# An antibody Fv against a PTS EIIA type-2 domain-containing protein

The target was a PTS EIIA type-2 domain-containing protein from Erysipelotrichales, or possibly one domain of it.

Target sequence: MTFFSSSLFLANEDTPNRDDVLPLLCKSMEELEYVNEGFLTSVMIRETAASTAFGNIAIPHSMEMEALKTCIGVAISQKGIRWDNHIVHVVLLVALNKIDKQIFHDLYEALVDLFSKEDVMERMKECTTFAQFEHMICTSISYQEEETA

Starting Fv, numbered sequentially along each chain: VH: DVQLQESGPSLVKPSQTLSLTCSVTGDSISKGLWSWIRKFPGNRLEYMGYVEGNGLKLYNPSLKSRISITRDTSKNQYYLDLNSVTTEDTATYYCANLESDYWGQGTLVTVSA VL: DIVLTQSPATLSVTPGNSVSLSCRASQSVDTRLHWYQQKSHESPRLLIKAVSERMSGIPSRFSGSGSGTDFTLSINSVETEDFGMYFCQQTDSILPTFGGGTKLEIK

Computed backbone of the complex, before any changes:
């Protein structure tokens, strides 16, 4: 099972900061009926508790498993995206439904490890299409997406 | 009225696993950031890590190979396991939800032969 | 890791006098800087969040200021119940961290 989608992928869009990129990704998720209105507010409440920025990546999410369907929104920017006083180059917005809890927890750990590697980040910054991104993720993670039950 | 309470052994031998429980009453752990924090002799605080109500976790890199934080929402409890302890792990351990300023009373764990 | 350096390590003061406690961050934490108080044999409690937002029930003699990398907790006219440890804490990164603390003690 993959949680990524070309409909939830931004590459080098004019989104210079968090307050530009998160509303766009949340709106796409709402239009796909993967989350309800108010998801952006839930994500910002989580960001207020503690930033989700780590190195060159941010992994915004809500504290609950309120998604109608689990999905990950992606934004990649060579120039970077201002995350308060951090500059991040990859944003992974996570919306989680409890049905995917265990599978997603395993994927989350793999993603954190993957994006902690400097060589991966350098290549990931260069992705301009979803196909490039999806290929890099699939070839870099030992776990393939699992069958949905 | 929310209360957090740490429980577990007060004495652990070197090389063993330190295991603590945080019991939460008055609020559900299914939402929020549920942290473990320790205070060393000499008054230094160290943020050890958290588990979120959705099950996502983050650990302090200095502890990553030895720490596990888990939860059981049906018991409204979350847990700390710290493997391969040494005397340098002697500290008062707190469970906390920092965004709501909820803290347990703290439990002193001494690591000694 | 964002390192928070608090100074001084110990501050001796006569009740009635005013003091300032410093917290310096190794990189900007914007306004995601918070102050905790811990009295002897008690758990920490949040005094001030987001640099200057005093928590409910905290006396007005406590105030916070600063931005970026340099932050100050001020206590006007220190009272005997104010003695104890003071910690700054940041939430600008995925791993929150605490400063080393300032011990406020009677002179």
């Amino acid at each position: 099972m993959t949680f990524f989608s070309s409909s939830l992928f931004l590459a080098n869009e004019d989104t210079p900061n968090r307050d530009d990129v998160l509303p766009l990704l949340c709106k796409s998720m709402e239009e796909l009926e993967y989350v309800n209105e108010g998801f952006l507010t839930s994500v910002m409440i989580r960001e207020t508790a503690a930033s989700t920025a780590f190195g060159n990546i941010a992994i915004p999410h809500s504290m609950e498993m309120e998604a109608l369907k689990t999905c990950i929104g992606v934004a990649i920017s060579q120039k970077g995206i201002r995350w308060d006083n951090h500059i991040v180059h990859v944003v992974l917005l996570v919306a989680l439904n409890k049905i995917d809890k265990q599978i997603f927890h395993d994927l989350y750990e793999a993603l954190v490890d993957l994006f902690s590697k400097e060589d991966v980040m350098e290549r990931m910054k260069e992705c301009t299409t979803f196909a490039q991104f999806e290929h890099m993720i699939c070839t870099s993670i030992s776990y393939q997406e699992e069958e949905t039950a | 009225d929310v209360q957090l309470q740490e429980s577990g052994p007060s004495l652990v031998k070197p090389s063993q696993t330190l295991s603590l429980t945080c019991s939460v009453t008055g609020d559900s752990i299914s939402k929020g950031l549920w942290s473990w924090i320790r205070k060393f002799p000499g008054n230094r605080l160290e943020y050890m890590g958290y588990v979120e109500g959705n099950g996502l976790k983050l650990y302090n890199p200095s502890l990553k190979s030895r720490i596990s934080i888990t939860r059981d929402t049906s018991k409204n409890q979350y847990y700390l396991d710290l493997n391969s302890v040494t005397t340098e792990d002697t500290a008062t351990y707190y469970c906390a939800n920092l965004e709501s300023d909820y803290w347990g009373q703290g439990t002193l764990v001494t690591v000694s032969a | 890791d964002i390192v928070l350096t608090q100074s001084p390590a110990t501050l001796s003061v006569t009740p009635g006098n005013s003091v300032s406690l410093s917290c310096r961050a190794s990189q900007s934490v914007d306004t995601r800087l918070h102050w905790y108080q811990q009295k002897s044999h008690e758990s920490p409690r949040l005094l001030i969040k987001a640099v200057s937002e005093r928590m409910s029930g905290i006396p007005s003699r406590f105030s916070g200021s600063g931005s970026g990398t340099d932050f100050t907790l001020s206590i006007n006219s220190v009272e005997t119940e104010d003695f104890g440890m003071y910690f700054c804490q940041q939430t600008d990164s995925i791993l929150p961290t605490f400063g080393g603390g300032t011990k406020l003690e009677i002179k």

All structures and effects on binding described here were computed, not measured, and however plausible they remain predictions.

## The third loops and their neighbours

Round 1 combined heavy Leu98Ala with light Thr91Ala, and the model found the variant about as likely to bind as the starting design, which remained the baseline. Heavy residue 98 had no stable contact in either form. Light Thr91 had rested against target Ala50 and shared a backbone hydrogen bond with target Ser51, and alanine kept neither. The Fv shifted, bringing heavy Leu33 onto target Ala50 and heavy Leu58 onto target Tyr108, which may have offset the loss.

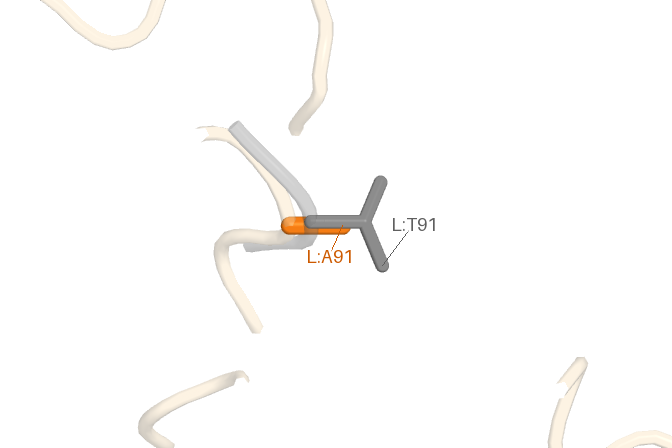
Light Thr91Ala, with the old binder laid onto the new pose, shows the old side chain in gray and the new in orange, while no target residue (blue in the close-ups) is near enough to be drawn. Only one of the repeated predictions is pictured each time, with dashes for its possible hydrogen bonds; some don't hold up in repeat predictions, and the text doesn't count them.

In round 2, heavy Gly55His and light Asp30Thr left the modelled likelihood of binding essentially unchanged and were not kept. Where the glycine had only grazed target His105, histidine lay against target Met65 and Lys101. The threonine removed a negative charge beside target Asp84, stayed in contact with target Asn85 and added a hydrogen bond to it. These seemingly favourable contacts did not explain the lack of gain.

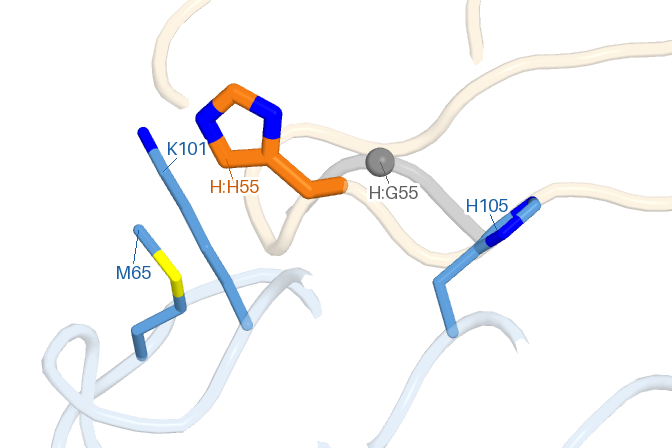
Heavy Gly55His is shown with target Met65, Lys101 and His105.

Round 3 introduced heavy Glu99Leu and light Ile94Gln, giving a design more likely to bind, by the model, and a new baseline. Heavy Glu99 had scarcely reached target Ala49 and Met63, whereas leucine settled against Ala49. Light Gln94 kept the isoleucine's contact with target Phe54 and extended to Thr52, and the backbone of light Ser28 gained a hydrogen bond to target Asn85. Removing a carboxylate from nonpolar surroundings plausibly helped, although neither mutation was tested alone.

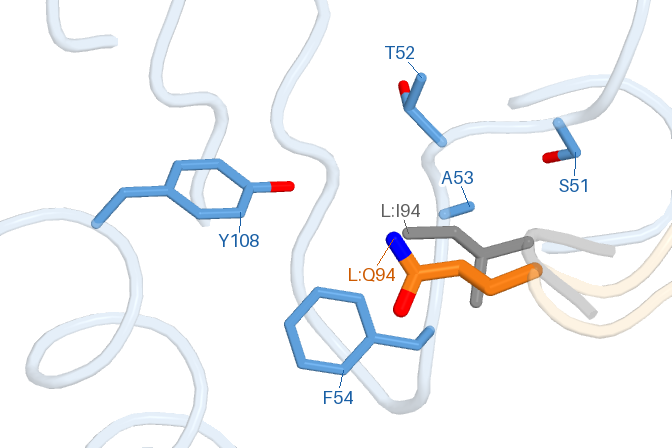
Light Ile94Gln is shown with target Ser51, Thr52, Ala53, Phe54 and Tyr108.

## Around target Asp84, Ala49 and Met63

With heavy Gly53Asp, light Asp30Arg and light Thr91Leu, the round 4 variant was predicted to be far less likely to bind than the baseline. Beforehand, heavy Gly53 had lain at the edge of target Met63, light Asp30 near target Asp84, and light Thr91 against target Ala50, hydrogen-bonded to the backbone of Ala49 and Ser51. The variant could not be placed reliably, so its contacts were unknown. Arginine might have complemented target Asp84, but the larger side chains at the other two sites may have obstructed a close approach.

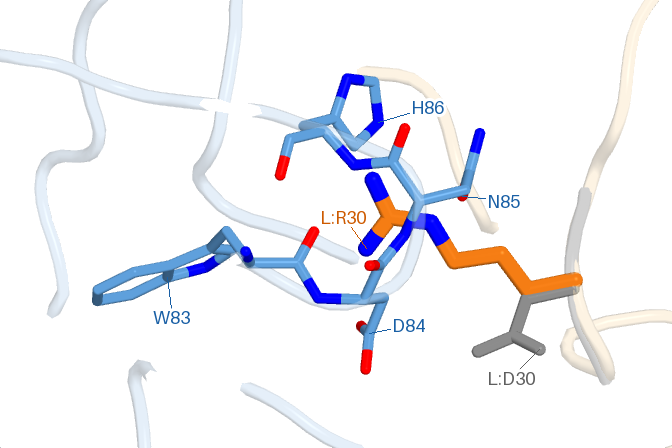
Light Asp30Arg, with the variant laid onto the earlier pose, is shown with target Trp83, Asp84, Asn85 and His86.

Round 5 brought together heavy Leu99Asp, light Asp30Trp and light Arg32Tyr, and binding became much less likely in the model. No trustworthy arrangement of the complex emerged. Light Arg32 had formed salt bridges with target Glu47 and Asp84, hydrogen-bonded to the backbone of target Glu47 and Thr48, and leaned on target Ser51, despite the like charge of target Arg18 nearby. Tyrosine could not supply those salt bridges, aspartate returned a charge to the site facing target Ala49, and tryptophan added bulk near target Asp84. Any of these could have contributed.

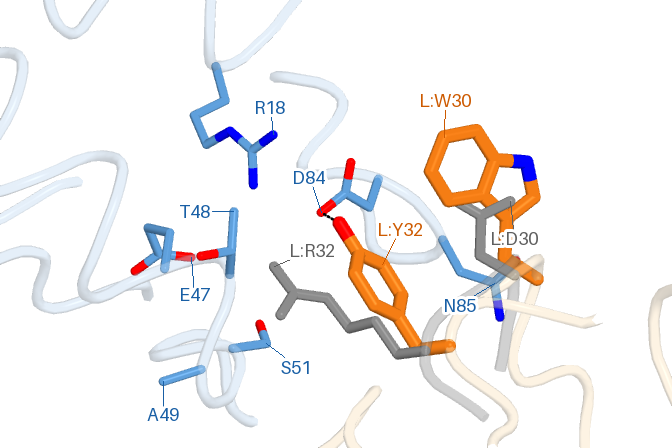
Light Arg32Tyr and Asp30Trp are shown with target Arg18, Glu47, Thr48, Ala49, Ser51, Asp84 and Asn85.

Heavy Ser30Arg, Gly32Phe and Leu98Arg followed in round 6, and the model judged this design far less likely to bind. The original residues had only skirted the target: heavy Ser30 at target Met63 and Glu64, heavy Gly32 at target Met63, and heavy Leu98 at target Ala49 and Ala50. Without a dependable pose for the variant, crowding or distortion of the loops could only be suspected. The round 3 design remained the baseline.

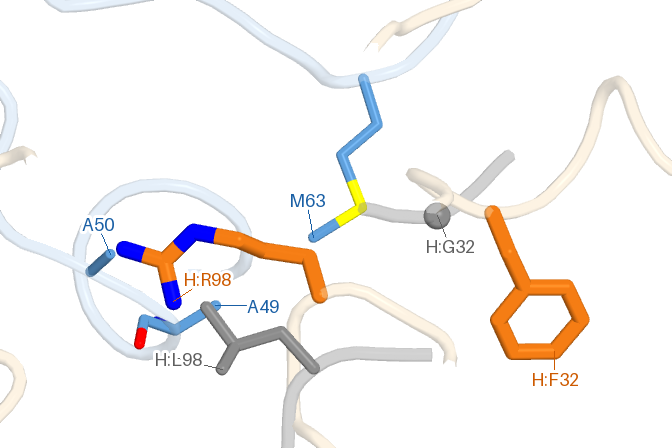
Heavy Leu98Arg and Gly32Phe, with the variant laid onto the earlier pose, are shown with target Ala49, Ala50 and Met63.

Round 7 tested light Asp92Asn alone, which made the design neither more nor less likely to bind, by the model, and was not retained. Asparagine preserved the hydrogen bonds to target Ser51 and His86, added one to Asn85 and removed the like charge beside Asp84, but no longer packed against His86. As in round 2, relieving an apparent repulsion at target Asp84 brought no net benefit, suggesting that it cost little.

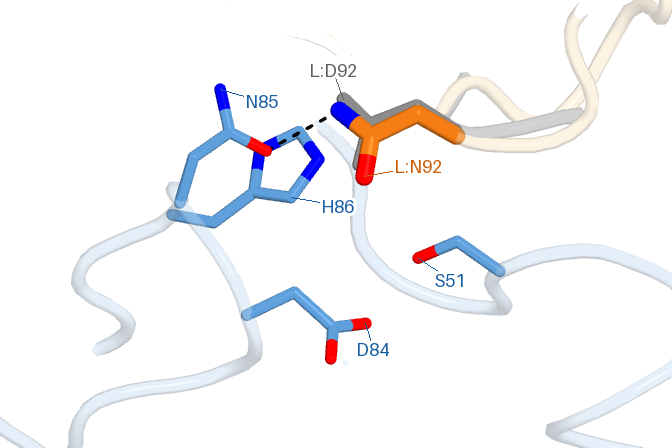
Light Asp92Asn is shown with target Ser51, Asp84, Asn85 and His86.

The single mutation of round 8, heavy Leu99Ile, made binding more likely according to the model and entered the baseline. Leucine had engaged target Ala49, while isoleucine reached Met63 as well. Heavy Gly53 gained a backbone hydrogen bond with target Met63, and light Pro96 came to rest on target Ala50. In exchange, heavy Lys31 left target Met63, heavy Leu56 left target Phe104, and light Arg32 lost its bond to target Thr48. Since the two side chains were alike in size and hydrophobicity, the gain probably reflected shape, with branching nearer the backbone suiting this nonpolar patch.

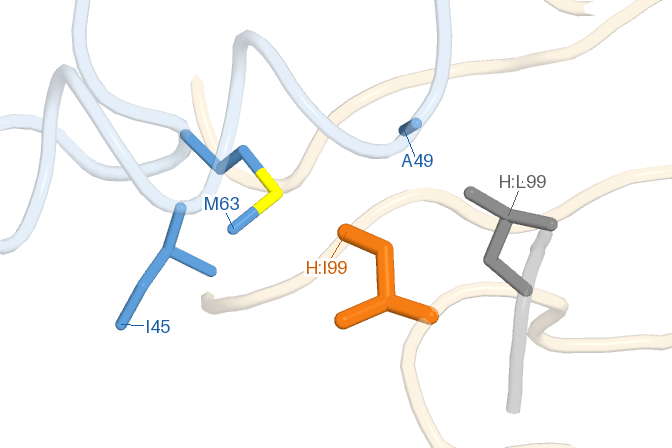
Heavy Leu99Ile, with the old binder laid onto the new pose, is shown with target Ile45, Ala49 and Met63.

## Along target Arg46 to Phe54

Round 9 joined heavy Gly32Leu and Leu33Ala to the reversion light Gln94Ile, and the modelled chance of binding fell sharply. Heavy Leu32 brushed target Met63 much as glycine had, and light Ile94 still met target Phe54, but heavy Ala33 lost the leucine's packing against target Arg46. The Fv moved, separating heavy Asn54 and Leu56 from target His105 and heavy Ile99 from target Met63. Either the lost packing or the replacement of a flexible glycine, also mutated in round 6, might have unseated the heavy chain. The baseline stood.

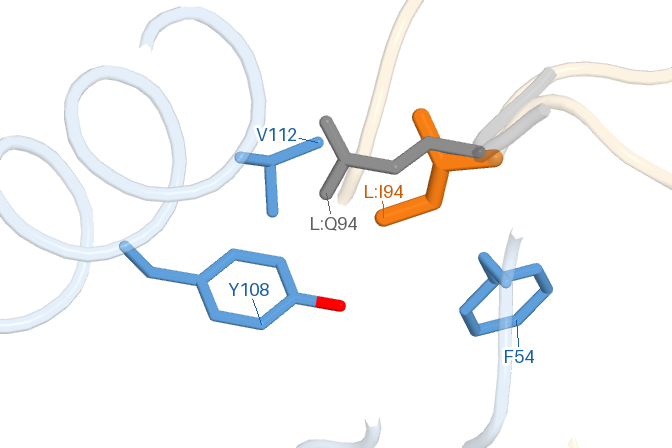
Light Gln94Ile, with the old binder laid onto the new pose, is shown with target Phe54, Tyr108 and Val112.

In round 10, heavy Leu58Gln, light Met55Val and light Thr91Ala yielded a design that the model considered more likely to bind, and all three were carried forward. Neither heavy residue 58 nor light residue 55 held a lasting target contact before or after. Light Thr91 had packed against target Ala49 and bonded to the backbone of Ser51, whereas alanine only skimmed target Thr48 to Ser51. Light Arg32 also lost its salt bridge with target Glu47 and its packing against Ser51. The contacts did not account for the improvement, and no single mutation could be credited.

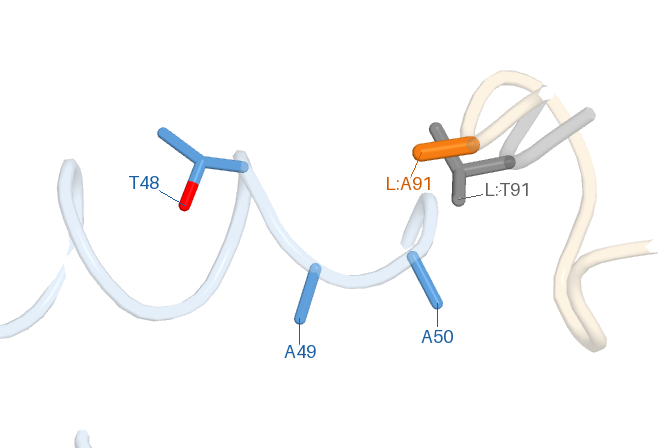
Light Thr91Ala is shown with target Thr48, Ala49 and Ala50.

Light Asp30Gly and Pro96Val, in round 11, left the Fv less likely to bind than this baseline, by the model. Glycine removed the like charge near target Asp84 and made only glancing contact with Asn85. Valine sat on target Ala50 as proline had, and light Arg32 regained its packing against target Ser51. The contacts offered no clear cause, though both mutations could have made their loops more flexible.

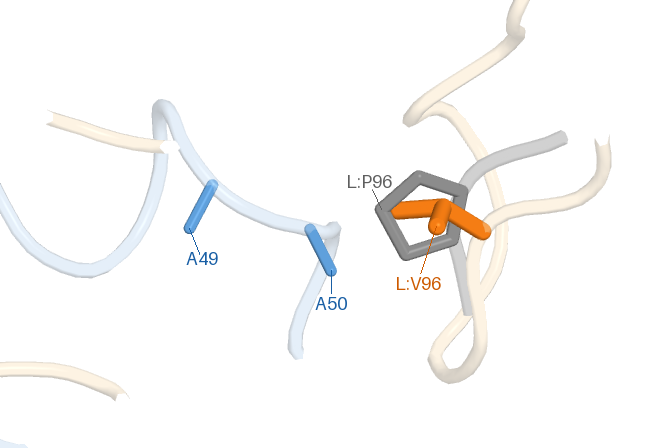
Light Pro96Val is shown with target Ala49 and Ala50.

Round 12 changed only heavy Tyr50Leu, and the predicted likelihood of binding dropped. Tyrosine had hydrogen-bonded to target Arg46, while the shorter, nonpolar leucine made no persistent target contact. The position therefore appeared to benefit from the reach and hydroxyl group of tyrosine.

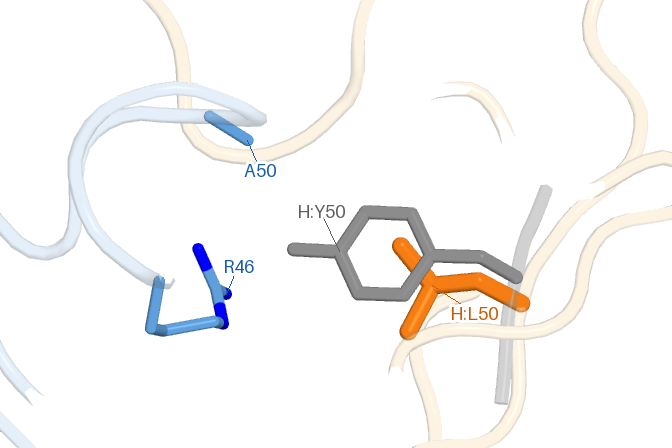
Heavy Tyr50Leu is shown with target Arg46 and Ala50.

## The target loops bearing Phe54, Met63 and His86

The round 13 design carried heavy Leu33Tyr, light Asp92Asn and light Gln94Ile, and the model rated it less likely to bind. Heavy Tyr33 kept the contact with target Arg46 and added Ala49. Light Asn92 retained its backbone bond to target His86 and exchanged the like charge near Asp84 for a hydrogen bond to Asn85. Light Ile94 spread from target Phe54 onto Thr52 and Ala53. These broader contacts did not explain the decline. Because light Asp92Asn had been neutral on an earlier baseline, the other two mutations were the likelier causes.

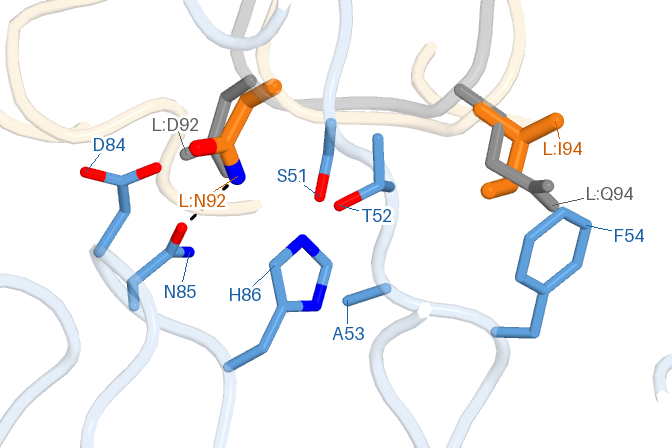
Light Gln94Ile and Asp92Asn are shown with target Ser51, Thr52, Ala53, Phe54, Asp84, Asn85 and His86.

Round 14 paired heavy Gly53Ala with light Ser93Tyr, and binding was computed to be less likely than for the baseline. Heavy Gly53 had shared a backbone hydrogen bond with target Met63, as had light Ser93 with target Ser51, and both bonds disappeared. The alanine merely bordered target Met63 to Met65, and the tyrosine lay against target His86. Heavy Asn54 moved from target Glu64 to Met65, while light Gln94 and Pro96 came away from target Phe54 and Ala50, respectively. New hydrogen bonds from heavy Gly32 to target Glu64 and from light Asp92 to target Asn85 apparently did not compensate. Small residues may have been needed to let the backbones meet.

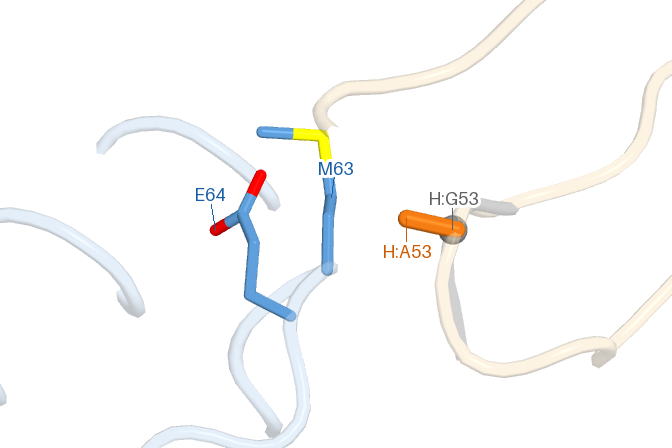
Heavy Gly53Ala is shown with target Met63 and Glu64.

## The interface as a whole

The best design was that of round 10, which by the model was far more likely to bind than the starting Fv and had a confidently predicted interface. It carried heavy Leu58Gln and Glu99Ile, with light Met55Val, Thr91Ala and Ile94Gln.

Final Fv: VH: DVQLQESGPSLVKPSQTLSLTCSVTGDSISKGLWSWIRKFPGNRLEYMGYVEGNGLKQYNPSLKSRISITRDTSKNQYYLDLNSVTTEDTATYYCANLISDYWGQGTLVTVSA VL: DIVLTQSPATLSVTPGNSVSLSCRASQSVDTRLHWYQQKSHESPRLLIKAVSERVSGIPSRFSGSGSGTDFTLSINSVETEDFGMYFCQQADSQLPTFGGGTKLEIK

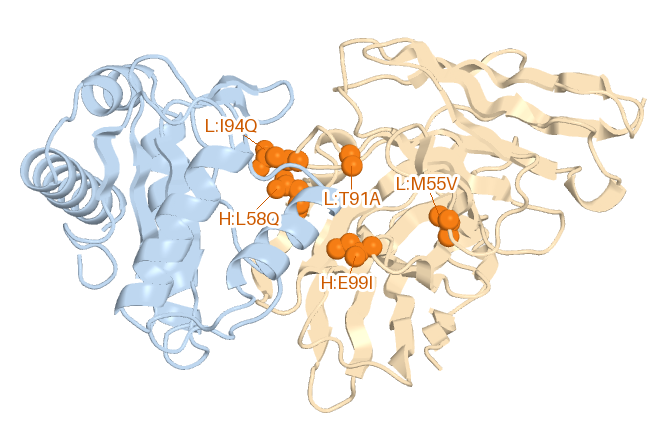
The whole final complex is shown with the target in pale blue, the binder in pale orange and the side chains that differ from the start as orange spheres.

On the heavy chain, the predictions favoured a branched hydrophobic residue at position 99, with isoleucine preferred to leucine, against target Ile45, Ala49 and Met63. Target Arg46 was held by aliphatic heavy Leu33, hydrogen-bonding heavy Tyr50 and acidic heavy Glu52, which also bonded to target His61. Heavy Gly53 and Asn54 paired with the backbone of target Met63, and heavy Leu56 covered target His61, His105 and Tyr108, although heavy positions 52, 54 and 56 were never varied.

On the light chain, the favoured design kept a positive Arg32 against target Asp84, a small Ser93 beside target Ser51 and a rigid Pro96 on target Ala50, with Gln94 on target Phe54. Light Ser28 and Asp92 supplied hydrogen bonds to target Asn85 and His86, respectively.

The predictions argued against leucine at heavy position 50. Less certainly, because the mutations came in groups, they disfavoured enlarging heavy Gly32, heavy Gly53 or light Ser93, placing charge at heavy positions 98 and 99, and replacing heavy Leu33, light Arg32 or light Pro96. Neither adding contacts nor removing like charges near target Asp84 was in itself enough to make predicted binding more likely.